# Minibinder swaps against a GIY-YIG domain-containing protein

The target is a GIY-YIG domain-containing protein from Bacteria candidate phyla.

Target sequence: MPSSELSVVFGYVYPLHSLANGSLYVGFTHNLKKRIAEHNKGLNRATQAYLPWELIYYEAHRNEVDARRREKYLKTTPGGRALKNMLREQFVDSHDLNHRKSTTGYA

Starting binder: MSLLEEVKQVLNQALSISPNIPPEEYEKLVRKILEKVEKSGDNKVFVVWIYFSDKSKEKIRKIIFEVEEEEEE

The two are predicted to dock like this:
Amino acid sequence: MPSSELSVVFGYVYPLHSLANGSLYVGFTHNLKKRIAEHNKGLNRATQAYLPWELIYYEAHRNEVDARRREKYLKTTPGGRALKNMLREQFVDSHDLNHRKSTTGYA
Amino acid sequence: MSLLEEVKQVLNQALSISPNIPPEEYEKLVRKILEKVEKSGDNKVFVVWIYFSDKSKEKIRKIIFEVEEEEEE
């Protein structure tokens, strides 16, 4: 079964978590290392106010239209809520992302 | 592109940010991921979770690689 698609270009949908205030930013890129470095150098107007940012996870999509739809959804209020729930469920220490924000974390 | 090549391309995004995994551990991780991907069928979205050992982001403590269906809302 030969394929004319010998080189797949993945699109990456990624949330960043601000270490300054705990907020989330969702973006899209074909190169995570370059894009995250740009964010943390203050080169993006949407993220420059709350540096630094950490990458938590990313989704790799072969179809850019699907990736852009996913990015758009994650930027909505319901999408952002779903994202935060996933982060809590996936981390072994579910407190890592919310530790600074929660006063109950003292226990 | 083979599933192996796809898995490596996607995994290497995380490693390009924090390249501190020994080659033998890399091969073990790739093998585990490929087994999971092969069980899940075609047309999958790869989801990679990265856990760092500390706030410096210099060392990856854990990577979780998951496969999801593209028809997800």

All structures and outcomes here are computed predictions, not laboratory measurements.

## Trial 1: Glu6Ile + Trp49Phe

Glu6, in the binder's first helix, lies against target Phe10 and forms a salt bridge with target Arg62. Trp49, on the binder's strand, contacts target Tyr57, Met86, Leu87 and Gln90.

Built from the starting design, this variant is predicted to be the weaker binder and is dropped. Ile6 touches target Val8 and Phe10 but cannot form the salt bridge, and the smaller Phe49 no longer reaches target Leu87. Either loss could be responsible.

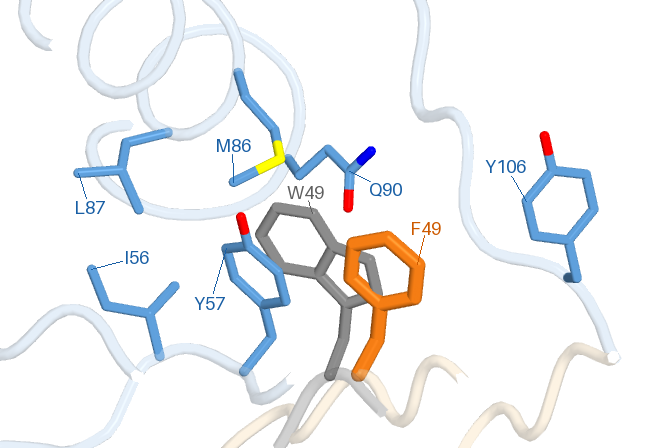
Trp49Phe, with the old side chain gray, the new one orange and target residues, including Tyr57, Met86, Leu87 and Gln90, blue. These views use one predicted model apiece and draw its polar contacts as dashes; the description keeps to bonds found in a majority of the models.

## Trial 2: Met1Gln + Phe46Tyr

Binder Met1 rests on target Ser7 and Val8. Phe46, on the binder's strand, touches target Phe10 and pairs its backbone with that of target Ala60.

With both swaps in place, predicted binding rises, making this the best design so far. Gln1 finds no lasting partner. Tyr46 keeps the old contacts, packs against target Ala60 and hydrogen-bonds to target Arg62. Adding a hydroxyl while preserving the ring plausibly helps, though neither swap is tested alone.

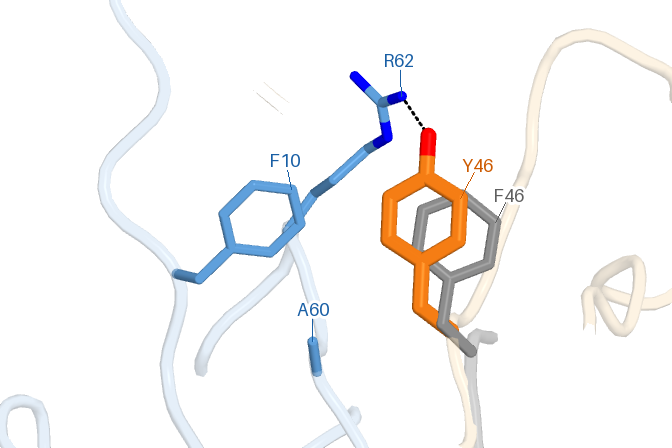
Phe46Tyr with target Phe10, Ala60 and Arg62.

## Trial 3: Val48Ile + Phe52Leu

On the binder's strand, Val48 meets target Tyr58 through both packing and a backbone hydrogen bond, while Phe52 only grazes target Glu54 and Leu55.

The binder bearing these swaps is expected to stick far worse than the best design so far, so neither is kept. It has no reliable placement on the target. Isoleucine may crowd the paired strands, or the binder may need the Phe52 ring to hold its shape.

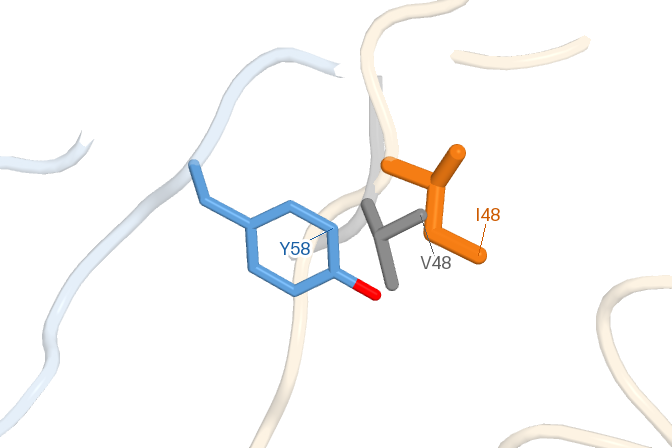
Val48Ile with target Tyr58.

## Trial 4: Ala14Lys + Phe52Glu

Ala14, in the binder's first helix, sits against target Tyr58 and hydrogen-bonds to it through its own backbone. Binder Phe52 lightly touches target Glu54 and Leu55.

With this pair present, the binder's hold is predicted to loosen sharply, and the pair is discarded. No trustworthy bound structure emerges. Both swaps put charge in place of a nonpolar group, which is costly if buried, and lysine may also be too long for the space beside target Tyr58.

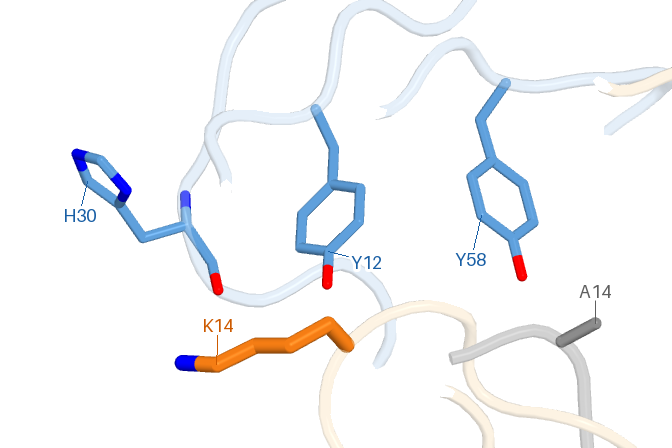
Ala14Lys laid onto the earlier design's pose, with target Tyr12, His30 and Tyr58.

## Trial 5: Leu11Lys

Leu11, in the binder's first helix, makes only glancing contact with target Tyr58.

Relative to the best design so far, Leu11Lys gives a far poorer predicted binder and is not carried forward. Its position on the target is uncertain. So slight a contact hardly explains the drop; leucine may instead support the binder's hydrophobic core, where a charge would fit badly.

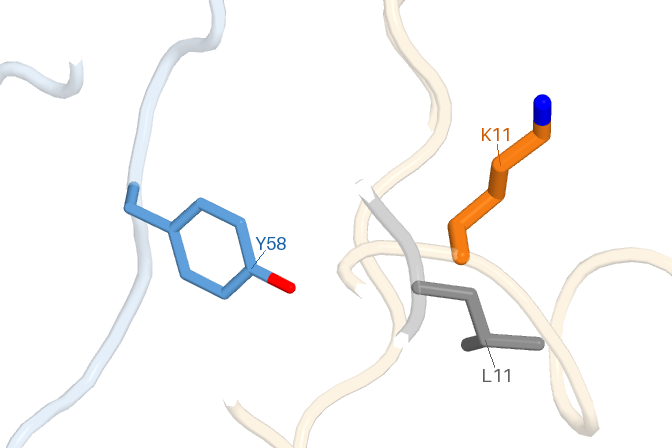
Leu11Lys laid onto the earlier design's pose, with target Tyr58.

## Trial 6: Val10Gly + Ala14Gln

In the binder's first helix, Val10 packs against target Phe10 and Ala60, and Ala14 against target Tyr58. Both make backbone hydrogen bonds to that tyrosine.

The prediction is severely impaired binding, and both swaps are dropped. The variant cannot be placed with confidence. Glycine removes nonpolar packing and tends to destabilize helices, while glutamine adds bulk at a close contact, so either could unseat the helix.

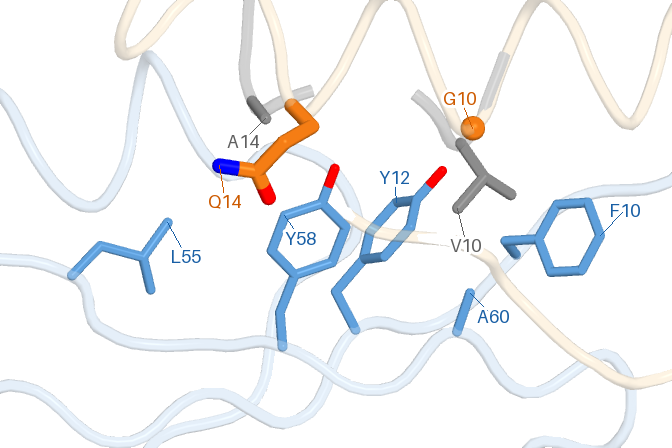
Val10Gly + Ala14Gln laid onto the earlier design's pose, with target Phe10, Tyr12, Leu55, Tyr58 and Ala60.

## Trial 7: Glu6Arg + Tyr51Ser

Binder Glu6 touches target Val8 and Phe10 and pairs with the charge of target Arg62. Tyr51, on the binder's strand, lies against target Gln90 and hydrogen-bonds to it.

Built from the best design so far, this variant is modelled as much the weaker binder and is set aside. Its new contacts cannot be read reliably. Arg6 would bring a like charge toward target Arg62, and serine is probably too short to replace the tyrosine ring, but their effects are not separated.

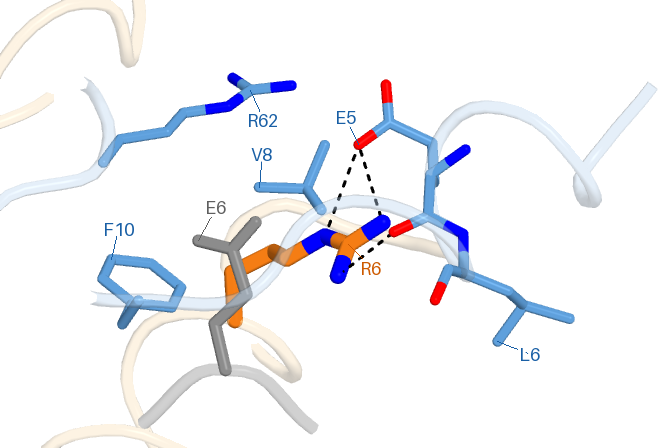
Glu6Arg with target residues including Val8, Phe10 and Arg62.

## Trial 8: Leu11Asn + Ile50Val

Binder Leu11 skims target Tyr58. Ile50, on the binder's strand, contacts target Leu55 and Tyr58 and pairs its backbone with that of target Ile56.

With these swaps in place, computed binding falls steeply, and neither is retained. No dependable pose results. Polar asparagine may disturb the binder's core, as proposed for lysine here, while the shorter valine may leave a gap against the target.

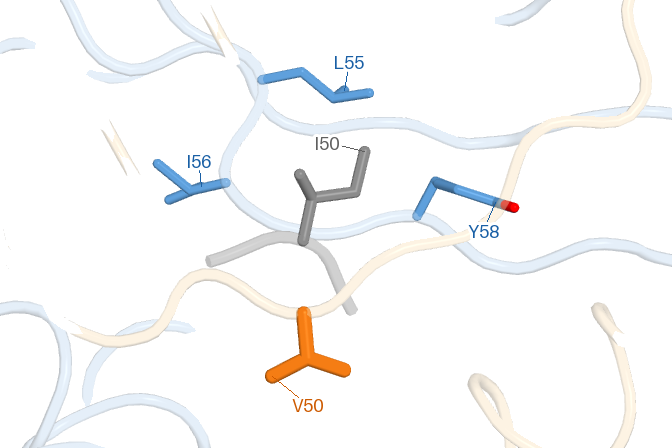
Ile50Val with target Leu55, Ile56 and Tyr58.

## Trial 9: Val47Tyr

Val47, on the binder's strand, touches target Tyr57 and Glu59.

The binder bearing Val47Tyr is predicted to stick better than the best design so far and takes its place. Tyr47 has the same partners, and its broad ring with a polar tip probably covers this aromatic and acidic pair more fully.

Other contacts adjust and may contribute. Binder Ile17 reaches target Leu55, and binder Ile50 gains packing with target Ile56 and a backbone hydrogen bond to target Gln90. Binder Tyr46 loses its hydrogen bond to target Arg62, and binder Trp49 loses touch with target Ile56 and Leu87, suggesting that those contacts are dispensable.

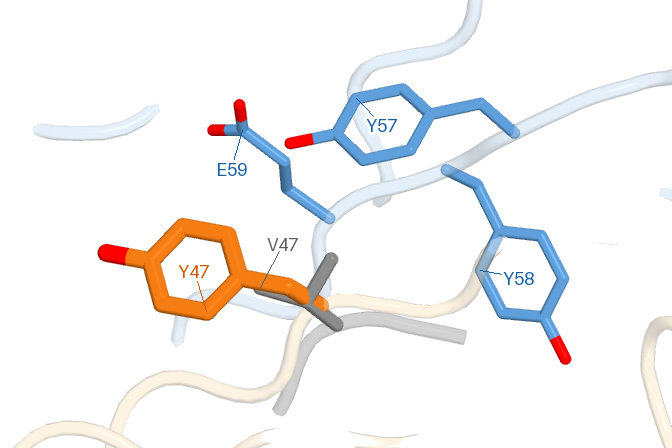
Val47Tyr with target Tyr57, Tyr58 and Glu59.

## Trial 10: Ala14Leu

Binder Ala14 still lies against target Tyr58, with its backbone hydrogen-bonded to that residue.

With leucine present, the binder's hold is expected to loosen greatly, so alanine stays. The variant has no convincing bound arrangement. Since this lone swap is nonpolar and suits a helix, size is the likely problem: a larger side chain may push the helix away from the tyrosine.

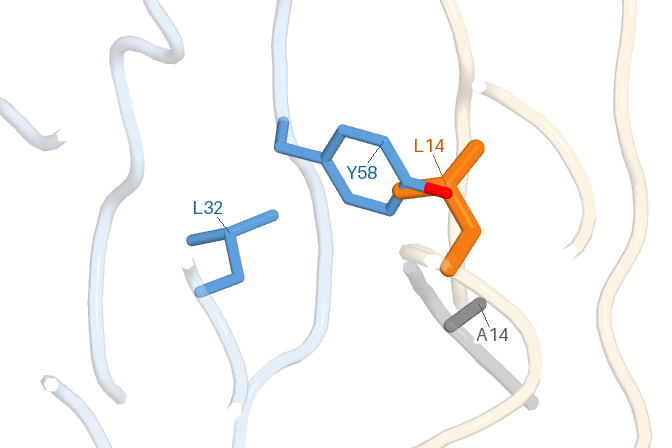
Ala14Leu laid onto the earlier design's pose, with target Leu32 and Tyr58.

## Trial 11: Phe52Leu

Binder Phe52 has only marginal contact with target Glu54, Leu55 and Ile56.

Relative to the best design so far, Phe52Leu makes a far poorer binder in the prediction and is rejected. Its placement is unreliable. The faint target contacts do not explain this, but the ring may brace the binder's own fold. This swap could also account for trial 3, leaving the effect of Val48Ile unknown.

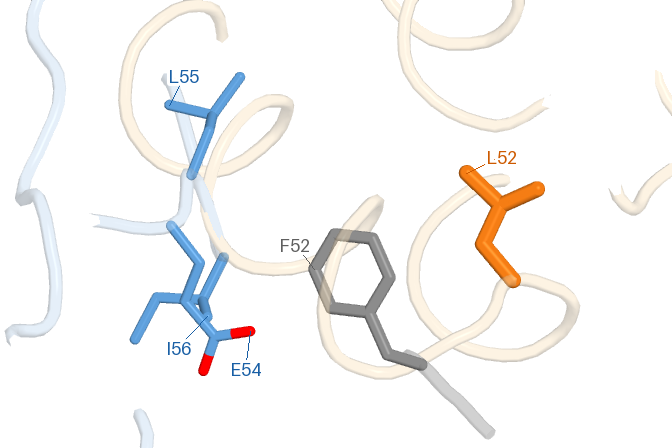
Phe52Leu laid onto the earlier design's pose, with target Glu54, Leu55 and Ile56.

## Trial 12: Val10Trp + Ala14Thr

Binder Val10 nestles against target Phe10 and Ala60, one helical turn from where binder Ala14 meets target Tyr58.

The computed result is heavily impaired binding, and the pair is dropped. No clear binding mode emerges. Tryptophan is much larger than valine, and branched threonine is bulkier and less suited to a helix than alanine. Either could overfill this closely fitted face.

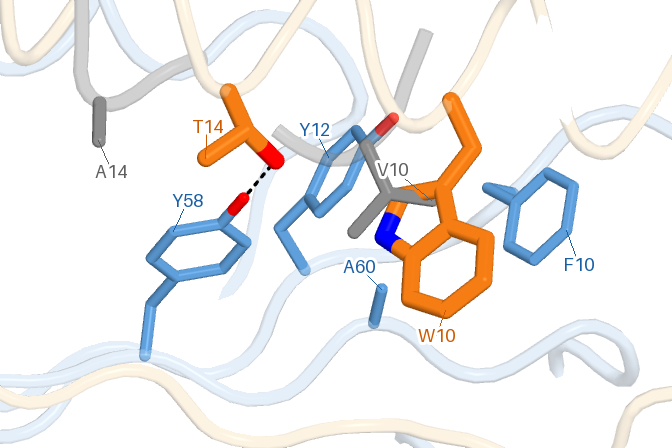
Val10Trp + Ala14Thr with target Phe10, Tyr12, Tyr58 and Ala60.

## Trial 13: Tyr51Gln

Binder Tyr51 rests against Gln90, in a target helix.

Built from the best design so far, the Tyr51Gln variant is predicted to be by far the weaker binder and is not kept. The binder shifts, Gln51 only brushes target Phe91, and binder Ile50 loses its packing with target Ile56 and its hydrogen bond to target Gln90. The ring seems to steady this end of the strand in a way that flexible glutamine cannot.

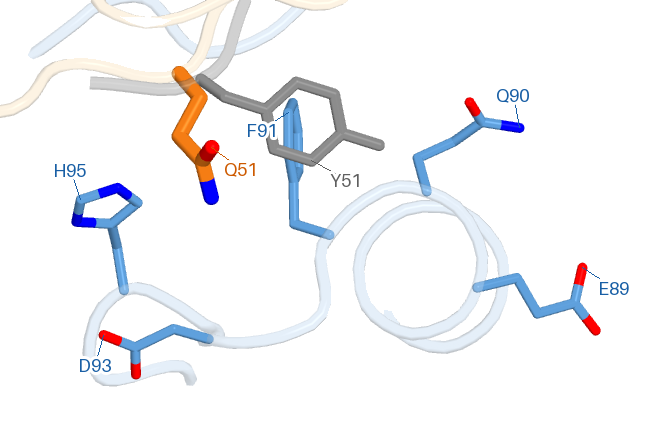
Tyr51Gln with target residues including Glu89, Gln90 and Phe91.

## Trial 14: Asn43Glu + Tyr51Gln

Asn43, in a binder loop, just reaches target Arg62, while binder Tyr51 leans on target Gln90.

With both swaps in place, predicted binding falls far below the best design so far, and both are discarded. The pose moves, Gln51 scarcely meets target Gln90, and Glu43 forms no stable contact despite its charge being opposite to that of target Arg62. As in trial 13, losing the tyrosine is probably enough to explain the drop.

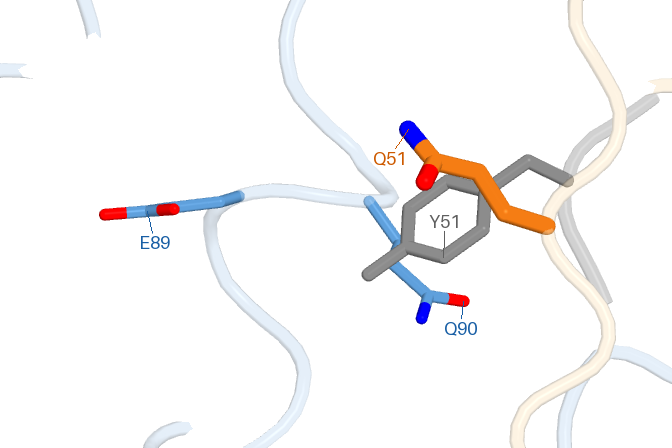
Tyr51Gln with target Glu89 and Gln90.

## Trial 15: Gln13Phe + Lys57Gln

Gln13, in the binder's first helix, fits among target Tyr12, Leu32 and Tyr58 and hydrogen-bonds to the backbone of that leucine. Lys57, in a binder loop, grazes target Glu54.

The binder bearing this pair is expected to stick far worse than the best design so far, which stays unchanged. No credible pose is found. Phenylalanine cannot make the amide's hydrogen bond and may crowd the site, so it is the likelier cause, though Lys57Gln cannot be excluded.

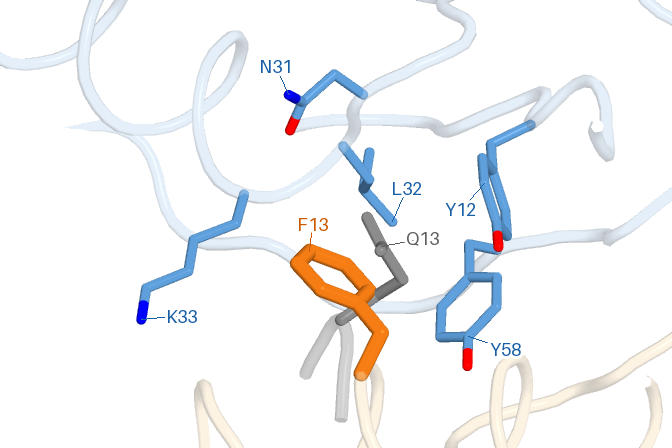
Gln13Phe with target Tyr12, Asn31, Leu32, Lys33 and Tyr58.

## Trial 16: Val45Asn + Ile60Val

Val45, on the binder's strand, touches target His61. Ile60, in a binder loop, has no persistent target contact.

With these swaps present, the predicted hold stays about level, and they are not carried forward. Asn45 still meets target His61 and adds a hydrogen bond to the backbone of target Arg62, while Val60 remains without a partner. Binder Tyr46 also regains its bond to target Arg62. The new bonds may merely repay the cost of taking polar groups out of water.

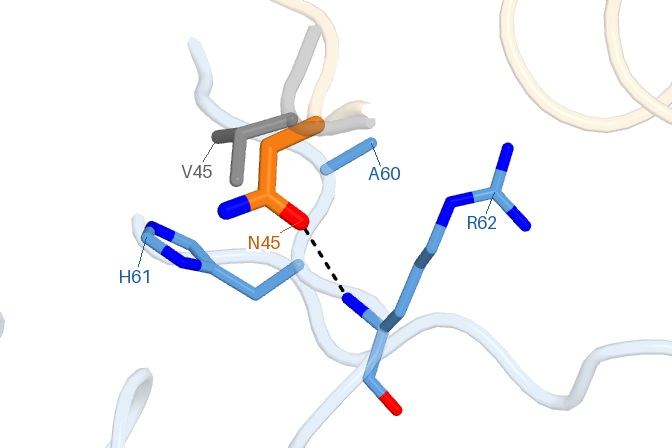
Val45Asn with target Ala60, His61 and Arg62.

## Trial 17: Lys36Glu

Lys36, in the binder's second helix, makes no sustained contact with the target.

Relative to the best design so far, Lys36Glu yields a far poorer modelled binder and is dropped. Glu36 has no steady partner either, yet the binder shifts and its Ile17 leaves target Leu55. Direct contacts do not explain the result; reversing the charge might disturb the binder's fold or its longer-range electrostatics.

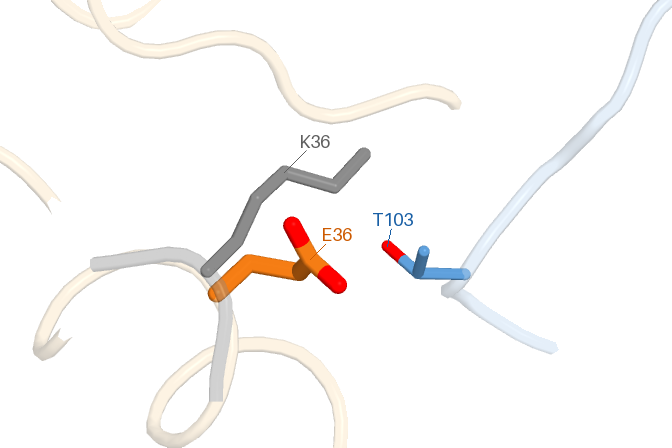
Lys36Glu with target Thr103.

## Trial 18: Leu11Asp

In the best design so far, the backbone of binder Leu11 hydrogen-bonds to target Tyr58.

The prediction for Leu11Asp is greatly impaired binding, so leucine stays. The bound arrangement is uncertain. A backbone bond does not itself require leucine, but lysine, aspartate and asparagine (in a pair) all fare badly here, suggesting that a nonpolar side chain keeps the helix in position.

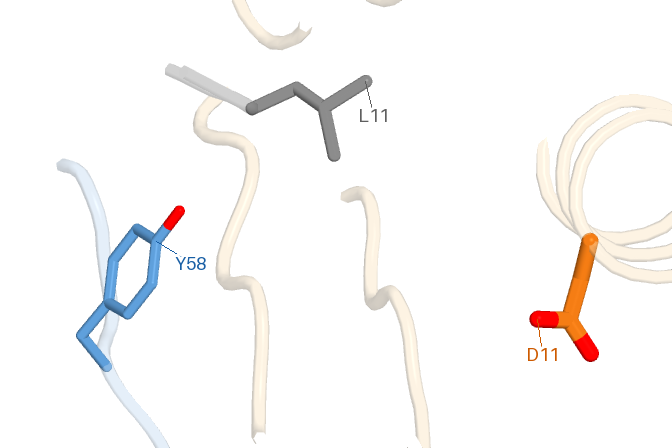
Leu11Asp laid onto the earlier design's pose, with target Tyr58.

## Final design: Met1Gln + Phe46Tyr + Val47Tyr

The best design overall comes from trial 9 and includes the swaps of trial 2. It is predicted to bind far better than the start, with a confidently modelled interface.

Final binder: QSLLEEVKQVLNQALSISPNIPPEEYEKLVRKILEKVEKSGDNKVYYVWIYFSDKSKEKIRKIIFEVEEEEEE

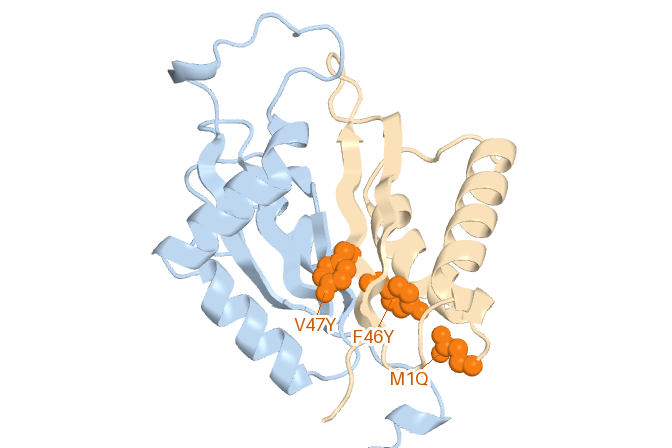
The final complex, with the target pale blue, the binder pale orange and the side chains changed by Met1Gln + Phe46Tyr + Val47Tyr as orange spheres.

## What this target wants from a binder

The predictions favor a strand whose backbone, at binder positions 46, 48 and 50, pairs with target Ala60, Tyr58 and Ile56, and whose side chains are largely nonpolar or aromatic. Binder Tyr47, over target Tyr57 and Glu59, is the only gain traced to a single swap. Binder Tyr46 shares its credit with Gln1, which contacts target Val8 in the final complex. Binder Val48 and Ile50 pack against target Tyr58, while the binder's Trp49 and Tyr51 rings meet the target helix around Gln90. Binder position 45 appears to accept valine or asparagine.

On the binder's first helix, the predictions favor a close fit around target Tyr58, with compact Val10, small Ala14 and a Gln13 amide that bonds to the backbone of target Leu32. An acidic residue at binder position 6 appears to suit target Arg62. The evidence for binder positions 6, 10, 13, 45, 48, 49 and 50 comes only from paired swaps.

The predictions disfavor bulk at binder position 14, polar or charged residues at 11, loss of the ring at 51 or 52, and charge reversal at 36. The side chains of binder Leu11, Lys36 and Phe52 touch the target little or not at all, so sparse contact does not make a position safe to change.